The target was a DUF5615 domain-containing protein: MTPPKLYLDEDVDPLLAKVLRDRGYDVIAIHEIGQKSLRDREQLEFAINHGRAFLTHNVKHFVQLAQEYVTFQRPHFGIIVSNHLVFKELLRRTLRLLHQQSAENLRNQLIWLHNYK

The starting antibody Fv, with each chain numbered sequentially, was: VH: QVQLVQSGAEVKKPGASVKVSCKASGYTFTNSAIHWVRQAPGQGLEWMGTIIVSSGKTNYAQKFQGRVSMTRDTSTSTVYMELSSLRYEDTAVYYCARQQLYTEIGGNYRFKYAIDYWGQGTLVTVSS VL: QSVLTQPASVSGSPGQSITISCTGTSSDPSILEFVSWYQQHPGKAPKLMIYEVSKRPSGVSSRFSGSKSGNTASLTISGLQAEDEADYYCFSPAENWTNVFGGGTKLTVL

Structure prediction before any mutation:
């Protein structure tokens, strides 16, 4: 099973990308690539164009976007939402997600990090 | 039990407007999108547009842009489709149809890319 | 403005398997991974038979299956029965965040 590739929204601690890459996962943070000031849909489309699941703490807006994508049958590589967490817990839940889910399983889905406590 | 109950048949003159209602029950209304689909006599299904119940966001088939409006009232669990500037070729059965956005599969909530329940249909006849 | 092309009609005898095709154009931005199939008997609302290419909702016979290859999705009905005589429509995304039905296929069971 192919592991998911991640793209971290601006509001996600970019240290997560570095730590996950040290563990062999393919993770990019917006802070690392100069994509500041993109609107929510543009950020998600950037992730889609690069074959990446999108991780964000902006739960309300991205749940709404995910509903648009499912309703109008638009593909994506996964939308992962989480409230803000202390870094240790953010890392633990994200690692659990990456261990349990393939890229195929995340495709076109909305994922709650709460479910990986 | 999921139900979509539509308003009764209507007869309209060319140039008039029609507003069809669709009342949902038996499920969490805000966990859905409602599609509107019409079928002229002897013809196939034609997708007109969709409204996302939670946000009220819509998108319509190009053919109906400017003539169709879809709205919802969450307090009565009802969606509406209004079609204006009616023509003879608008004579059709109009269906509302639900897409449940989340469904439970194996104890998890997953998006479902399907229209799973349909209303009974509303015949709209445009004649002089 | 995407077009989904279905044969106007297909026929088969009781017990046979038949396949109904649904073909998009190569310029269509839609992805057939979302294709769904609807059965409609005369005078009735459509019924969901297959969604997301090959998933079968609860209560739909395993005689109904779906697949895709390239830009063509297929609905296969095995062990044809008289009650399978109906119109069948594919449904998929189209340009500009819209959706489209195929033109429909009348299945006759002889």
């Amino acid at each position: 099973m192919t592991p998911p590739k991640l793209y971290l929204d601006e509001d996600v601690d970019p240290l997560l990308a570095k730590v996950l890459r040290d563990r062999g996962y393919d993770v990019i943070a917006i802070h690392e690539i100069g994509q500041k000031s993109l609107r929510d849909r543009e950020q998600l489309e950037f992730a889609i164009n690069h074959g990446r699941a999108f991780l964000t703490h902006n739960v309300k807006h991205f749940v709404q976007l995910a509903q648009e994508y499912v309703t109008f049958q638009r593909p994506h590589f996964g939308i992962i939402v989480s409230n803000h967490l202390v870094f240790k817990e953010l890392l633990r839940r994200t690692l659990r997600l990456l261990h349990q889910q393939s890229a195929e399983n995340l495709r076109n889905q909305l994922i709650w990090l709460h479910n990986y406590k | 039990q999921v139900q979509l109950v539509q308003s009764g048949a209507e007869v309209k003159k060319p140039g008039a407007s029609v507003k069809v209602s669709c009342k949902a029950s038996g499920y969490t209304f805000t966990n859905s999108a409602i599609h509107w689909v019409r079928q002229a006599p002897g013809q196939g299904l034609e997708w007109m547009g969709t409204i996302i119940v939670s946000s009220g966001k819509t998108n319509y088939a190009q053919k109906f842009q400017g003539r169709v409006s879809m709205t919802r009232d969450t307090s009565t669990s009802t969606v509406y489709m209004e079609l204006s500037s009616l023509r003879y070729e608008d004579t059709a059965v109009y269906y509302c149809a639900r897409q449940q956005l989340y469904t439970e599969i194996g104890g998890n909530y997953r998006f479902k890319y399907a229209i799973d329940y349909w209303g009974q249909g509303t015949l709209v006849t445009v004649s002089s | 403005q995407s077009v989904l092309t279905q044969p106007a009609s297909v026929s088969g005898s009781p017990g046979q398997s038949i396949t109904i095709s649904c073909t998009g154009t190569s310029s269509d931005p839609s992805i057939l991974e979302f294709v769904s199939w609807y059965q409609q008997h005369p005078g009735k609302a459509p019924k969901l038979m297959i969604y997301e290419v090959s998933k079968r909702p609860s209560g739909v016979s395993s005689r109904f299956s779906g697949s895709k290859s390239g830009n063509t999705a297929s609905l296969t009905i095995s062990g044809l029965q008289a009650e399978d005589e109906a119109d069948y429509y594919c449904f998929s995304p189209a340009e500009n965040w819209t959706n489209v039905f195929g033109g429909g296929t009348k299945l006759t069971v002889l």

All structures and binding effects described here were computed, not measured in a laboratory.

The first mutant paired heavy S54K with light W97F, and predicted affinity fell sharply. The serine had hydrogen-bonded to target Q67, which lysine only grazed. Phenylalanine kept tryptophan's contacts with target R41, Y69, F72 and R74, but the smaller ring missed E68. Either loss could have mattered.

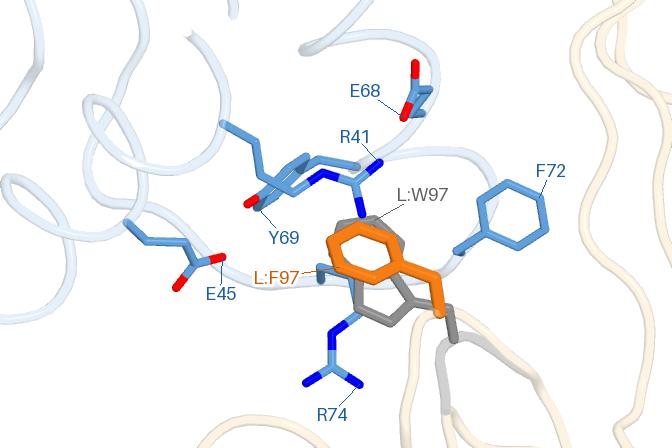
Light W97F beside target R41, E68, Y69, F72 and R74, with the old side chain gray, the new one orange and the target blue. Throughout, dashed lines are the polar contacts of just the one model drawn; the discussion ignores those that don't recur across predictions.

Heavy R110G lowered predicted affinity. Arginine had rested against target Q109, and glycine hardly reached it. Hydrogen bonds from heavy F111 to target Q109 and heavy Y113 to target N108 also vanished, suggesting that flexible glycine loosened CDR-H3.

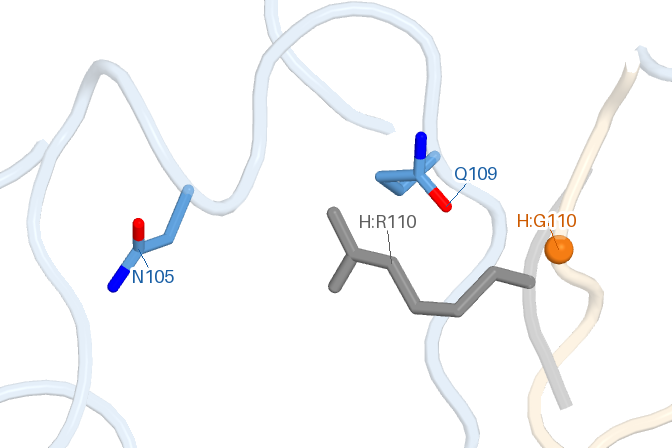
Heavy R110G near target N105 and Q109.

Predicted affinity also fell with heavy T50V, light E33D and light N99S. Valine preserved the packing against target T71 and F72. The shorter aspartate, however, lost glutamate's salt bridge to target R107 and hydrogen bond to N108, while serine gave up a hydrogen bond to target Q73.

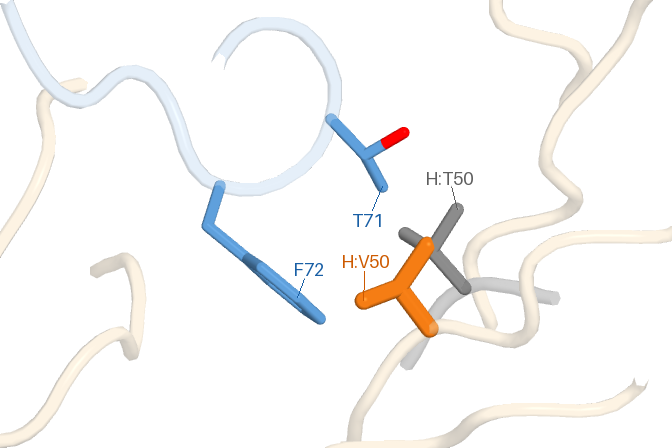
Heavy T50V beside target T71 and F72.

Combining heavy T58N and Y113W brought a large fall in predicted affinity. Heavy position 58 remained peripheral. Tyrosine had touched target V70, Q73 and N108, hydrogen-bonding to the N108 backbone. Tryptophan exchanged target N108 for Y69 and R74, perhaps because it was too bulky to sit the same way.

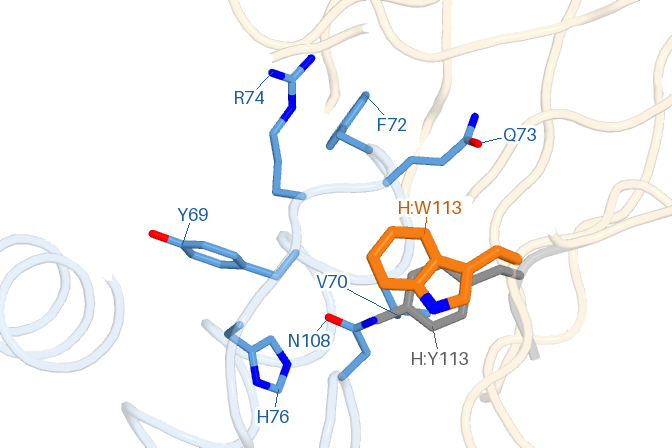
Heavy Y113W among target Y69, V70, Q73, R74 and N108.

With light W97E alone, predicted affinity dropped steeply. Glutamate formed salt bridges with target R41 and R74 but lost the packing against R41, E68 and Y69. Complementary charge was apparently a poor substitute for a broad aromatic surface in CDR-L3.

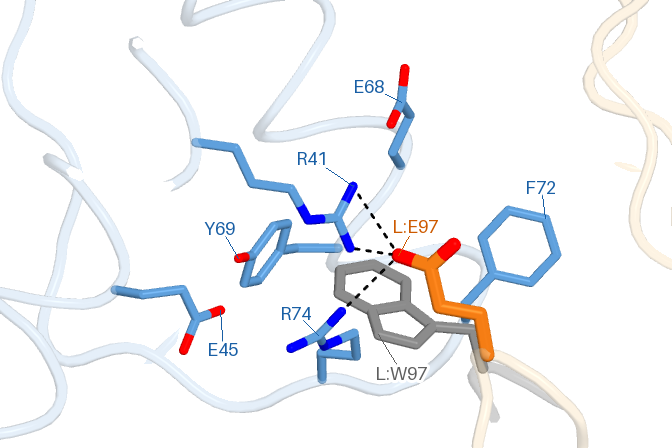
Light W97E among target R41, Y69, F72 and R74.

Heavy K57T, light P93G and light N99F together raised predicted affinity, and this mutant became the parent sequence. Threonine gave up a salt bridge to target E68 but removed a positive charge near R41. Glycine's backbone hydrogen-bonded to target Q73, while phenylalanine replaced asparagine's hydrogen bond with packing against target F72 and Q73. This comparison could not separate their contributions.

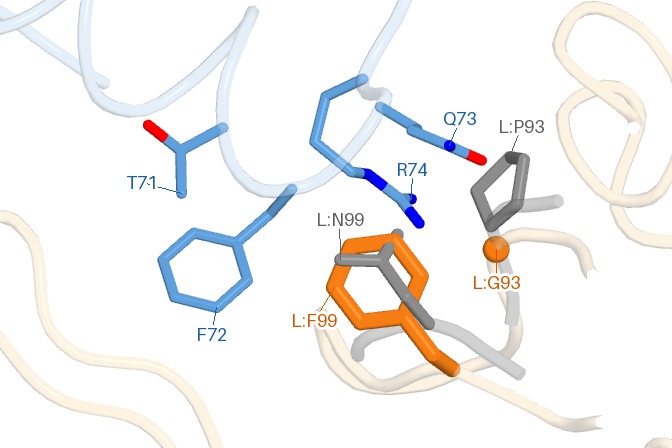
Light N99F and P93G beside target F72, Q73 and R74.

Heavy R110Q left predicted affinity about level and was not kept. In this parent sequence arginine only brushed target Q109, as did glutamine. The charge seemed dispensable, consistent with glycine having acted through the backbone.

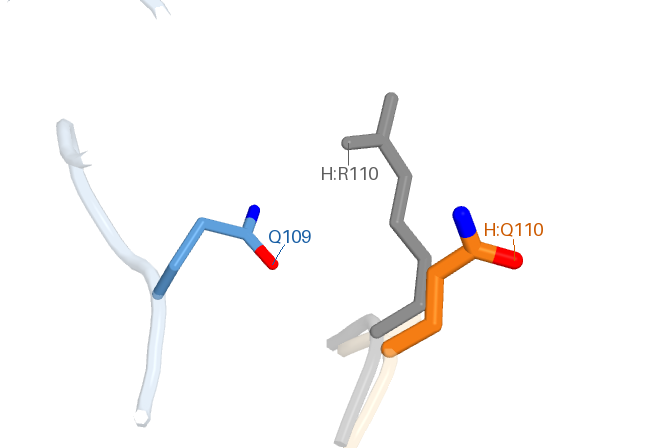
Heavy R110Q next to target Q109.

A mutant carrying heavy L101K, heavy G107N and light G93D lost predicted affinity. Lysine hydrogen-bonded to target Q67 but abandoned leucine's contacts with V70 and T71. Heavy position 107 kept its backbone bond to target N115, and aspartate gained a salt bridge to target R74. Lost nonpolar packing may have outweighed the new polar contacts.

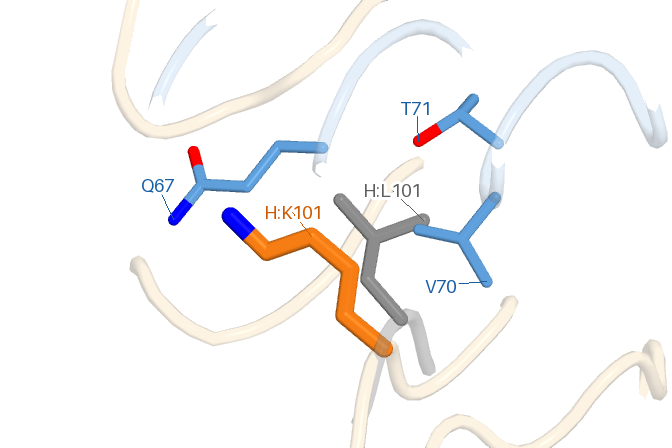
Heavy L101K beside target Q67, V70 and T71.

Predicted affinity rose with the reversion light G93P, which entered the parent sequence. Proline lay against target Q73 in place of glycine's hydrogen bond, and the heavy Y113 backbone gained a bond to that same residue. The rigid ring may have steadied CDR-L3, so the earlier gain probably came despite glycine.

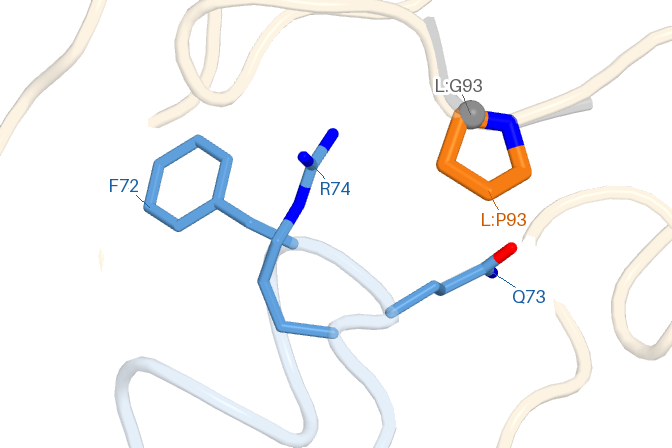
Light G93P near target F72, Q73 and R74.

Light F99L made little difference to predicted affinity, so phenylalanine stayed. Leucine covered the same target residues, F72 and Q73, suggesting that hydrophobic bulk sufficed here without an aromatic ring.

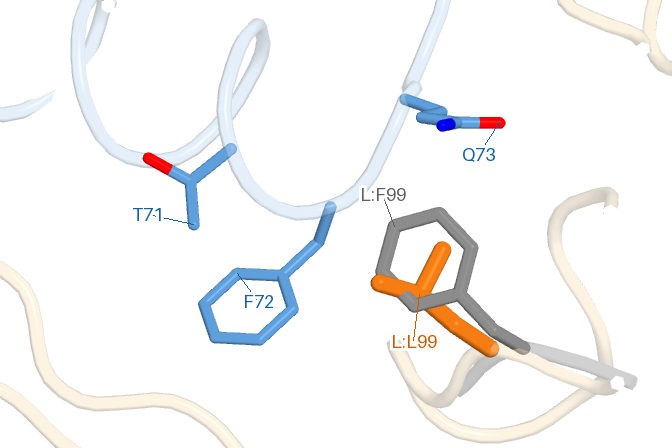
Light F99L beside target F72 and Q73.

After the reversion heavy T57K, predicted affinity held steady, and threonine was retained. Both residues touched target E68, and lysine's restored salt bridge brought no evident benefit. By elimination, light N99F was the likeliest source of the earlier triple mutant's gain.

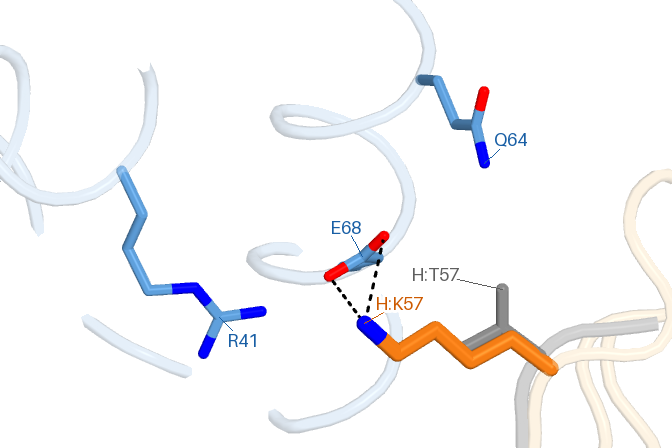
Heavy T57K near target R41, Q64 and E68.

Heavy T58I with light I31L and P93S left predicted affinity essentially unchanged, and none was carried forward. The first two positions had little or no target contact before or after. Serine maintained proline's contact with target Q73 and added a hydrogen bond to its backbone, possibly offsetting lost rigidity.

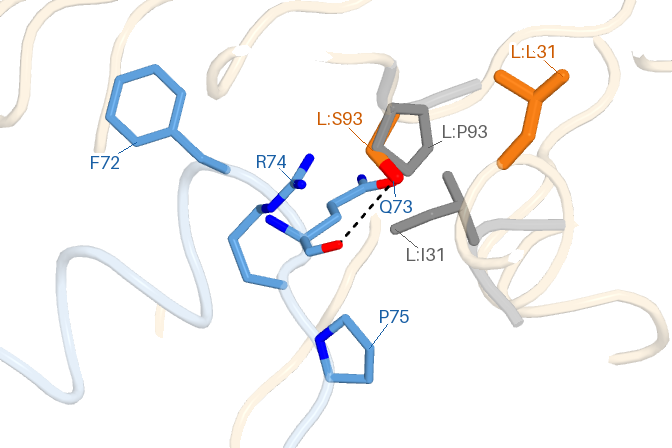
Light P93S and I31L with target Q73, R74 and P75.

Predicted affinity fell markedly when heavy T50L joined light F34S and P93R. Leucine added contact with target T71, but serine, though hydrogen-bonded to target Q73, lost the ring's packing against P75. Arginine put a positive charge near target R74, a plausible repulsion. Light E33 also lost its links to target R107 and N108.

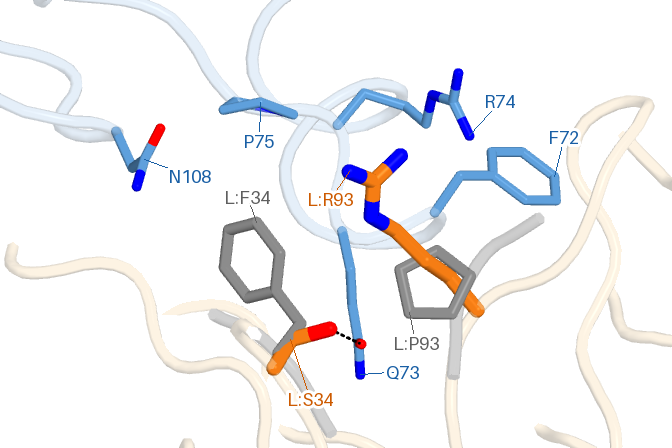
Light P93R and F34S near target Q73, R74 and P75.

Heavy T50N and Y113F lifted predicted affinity, and both joined the parent sequence. Asparagine still contacted target F72, now alongside heavy W47. Phenylalanine lost tyrosine's hydrogen bond to the target N108 backbone but nestled against P75 and N108 as well as V70 and Q73. Closer packing may explain the gain, although neither mutation was tested alone.

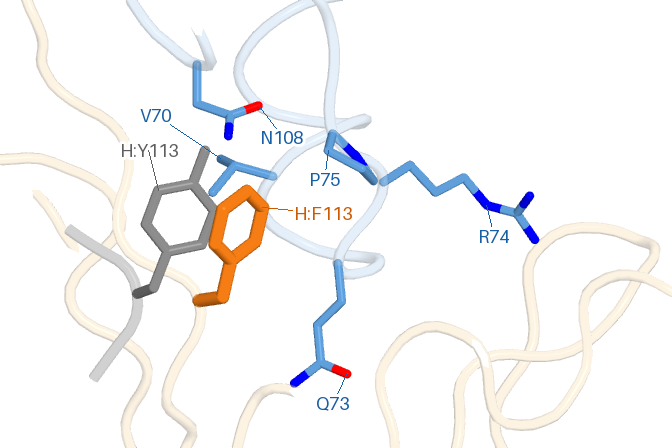
Heavy Y113F among target V70, Q73, P75 and N108.

With heavy H35F, Y102L and Y109F, predicted affinity plunged. Heavy H35 and Y102 had only skimmed target T71 and Q67, respectively, whereas heavy Y109 had paired backbones with target L110 and leaned on L110 and W112. The mutant could not be placed reliably, so contacts could not explain the fall.

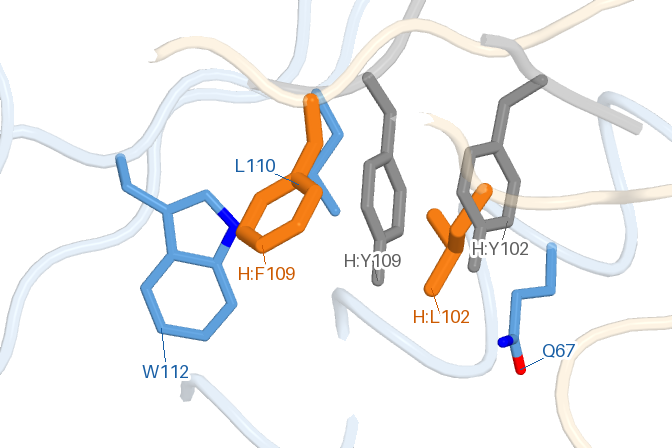
Heavy Y109F and Y102L with target Q67, L110 and W112.

Heavy Q99I plus light W97Y sent predicted affinity far down. Glutamine had hydrogen-bonded to the target V70 backbone, which an isoleucine side chain cannot do, and tyrosine offered less surface than tryptophan for target R41, Y69, F72 and R74. Both explanations remained tentative because the modelled binding geometry was uncertain.

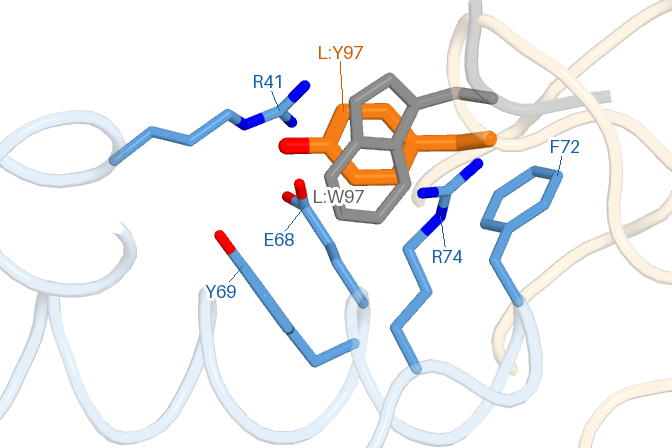
Light W97Y, overlaid on the parent sequence's pose, near target R41, Y69, F72 and R74.

Predicted affinity fell heavily for heavy T57N, heavy F111T and light W97E. Heavy T57 had hydrogen-bonded to target Q64, and heavy F111 had sat among target A66, V70, H76, N108, Q109 and L110. No trustworthy arrangement emerged for the mutant. Since light W97E had been damaging alone, the cost of the heavy mutations remained unknown.

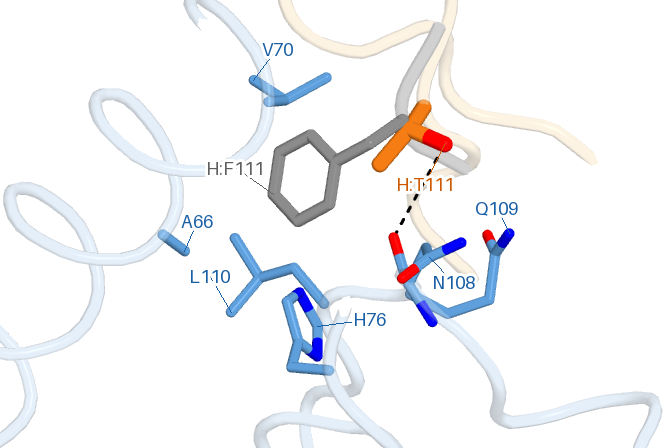
Heavy F111T among target A66, V70, H76 and L110.

The best design carried heavy T50N, K57T and Y113F with light N99F. Its interface was confidently modelled, and its predicted affinity stood far above the starting antibody's: VH: QVQLVQSGAEVKKPGASVKVSCKASGYTFTNSAIHWVRQAPGQGLEWMGNIIVSSGTTNYAQKFQGRVSMTRDTSTSTVYMELSSLRYEDTAVYYCARQQLYTEIGGNYRFKFAIDYWGQGTLVTVSS VL: QSVLTQPASVSGSPGQSITISCTGTSSDPSILEFVSWYQQHPGKAPKLMIYEVSKRPSGVSSRFSGSKSGNTASLTISGLQAEDEADYYCFSPAENWTFVFGGGTKLTVL

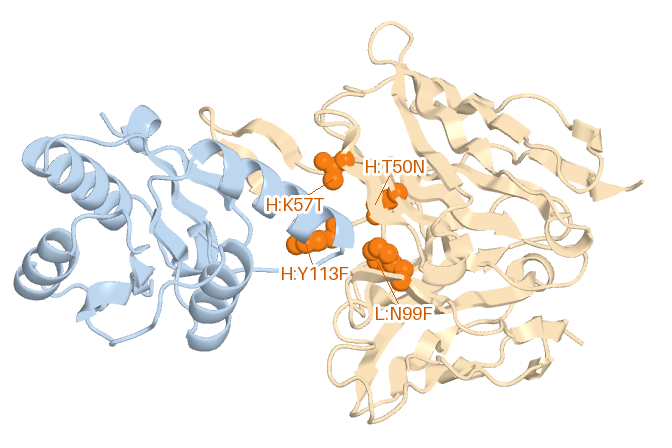
The final complex, with the target pale blue, the binder pale orange and side chains changed from the start as orange spheres.

Overall, the predictions favored hydrophobic and aromatic coverage of the target from V70 to P75. That meant tryptophan at light 97, phenylalanine or leucine at light 99, and proline or perhaps serine at light 93. Evidence from combined mutations also supported phenylalanine at heavy 113 with asparagine at heavy 50, and keeping light F34, heavy L101 and heavy F111. Hydrogen bonds framed this patch in the best model: heavy S54 and Q99 met target Q67 and V70, while the backbones of heavy Y109 and F111 paired with target L110 and N108.

The predictions disfavored glycine at heavy 110 or light 93, and mutants with a smaller residue at light 97, tryptophan at heavy 113 or a charge at light 93. No mutant that added a salt bridge raised predicted affinity, so trading packing for charge pairing looked like the main thing to avoid.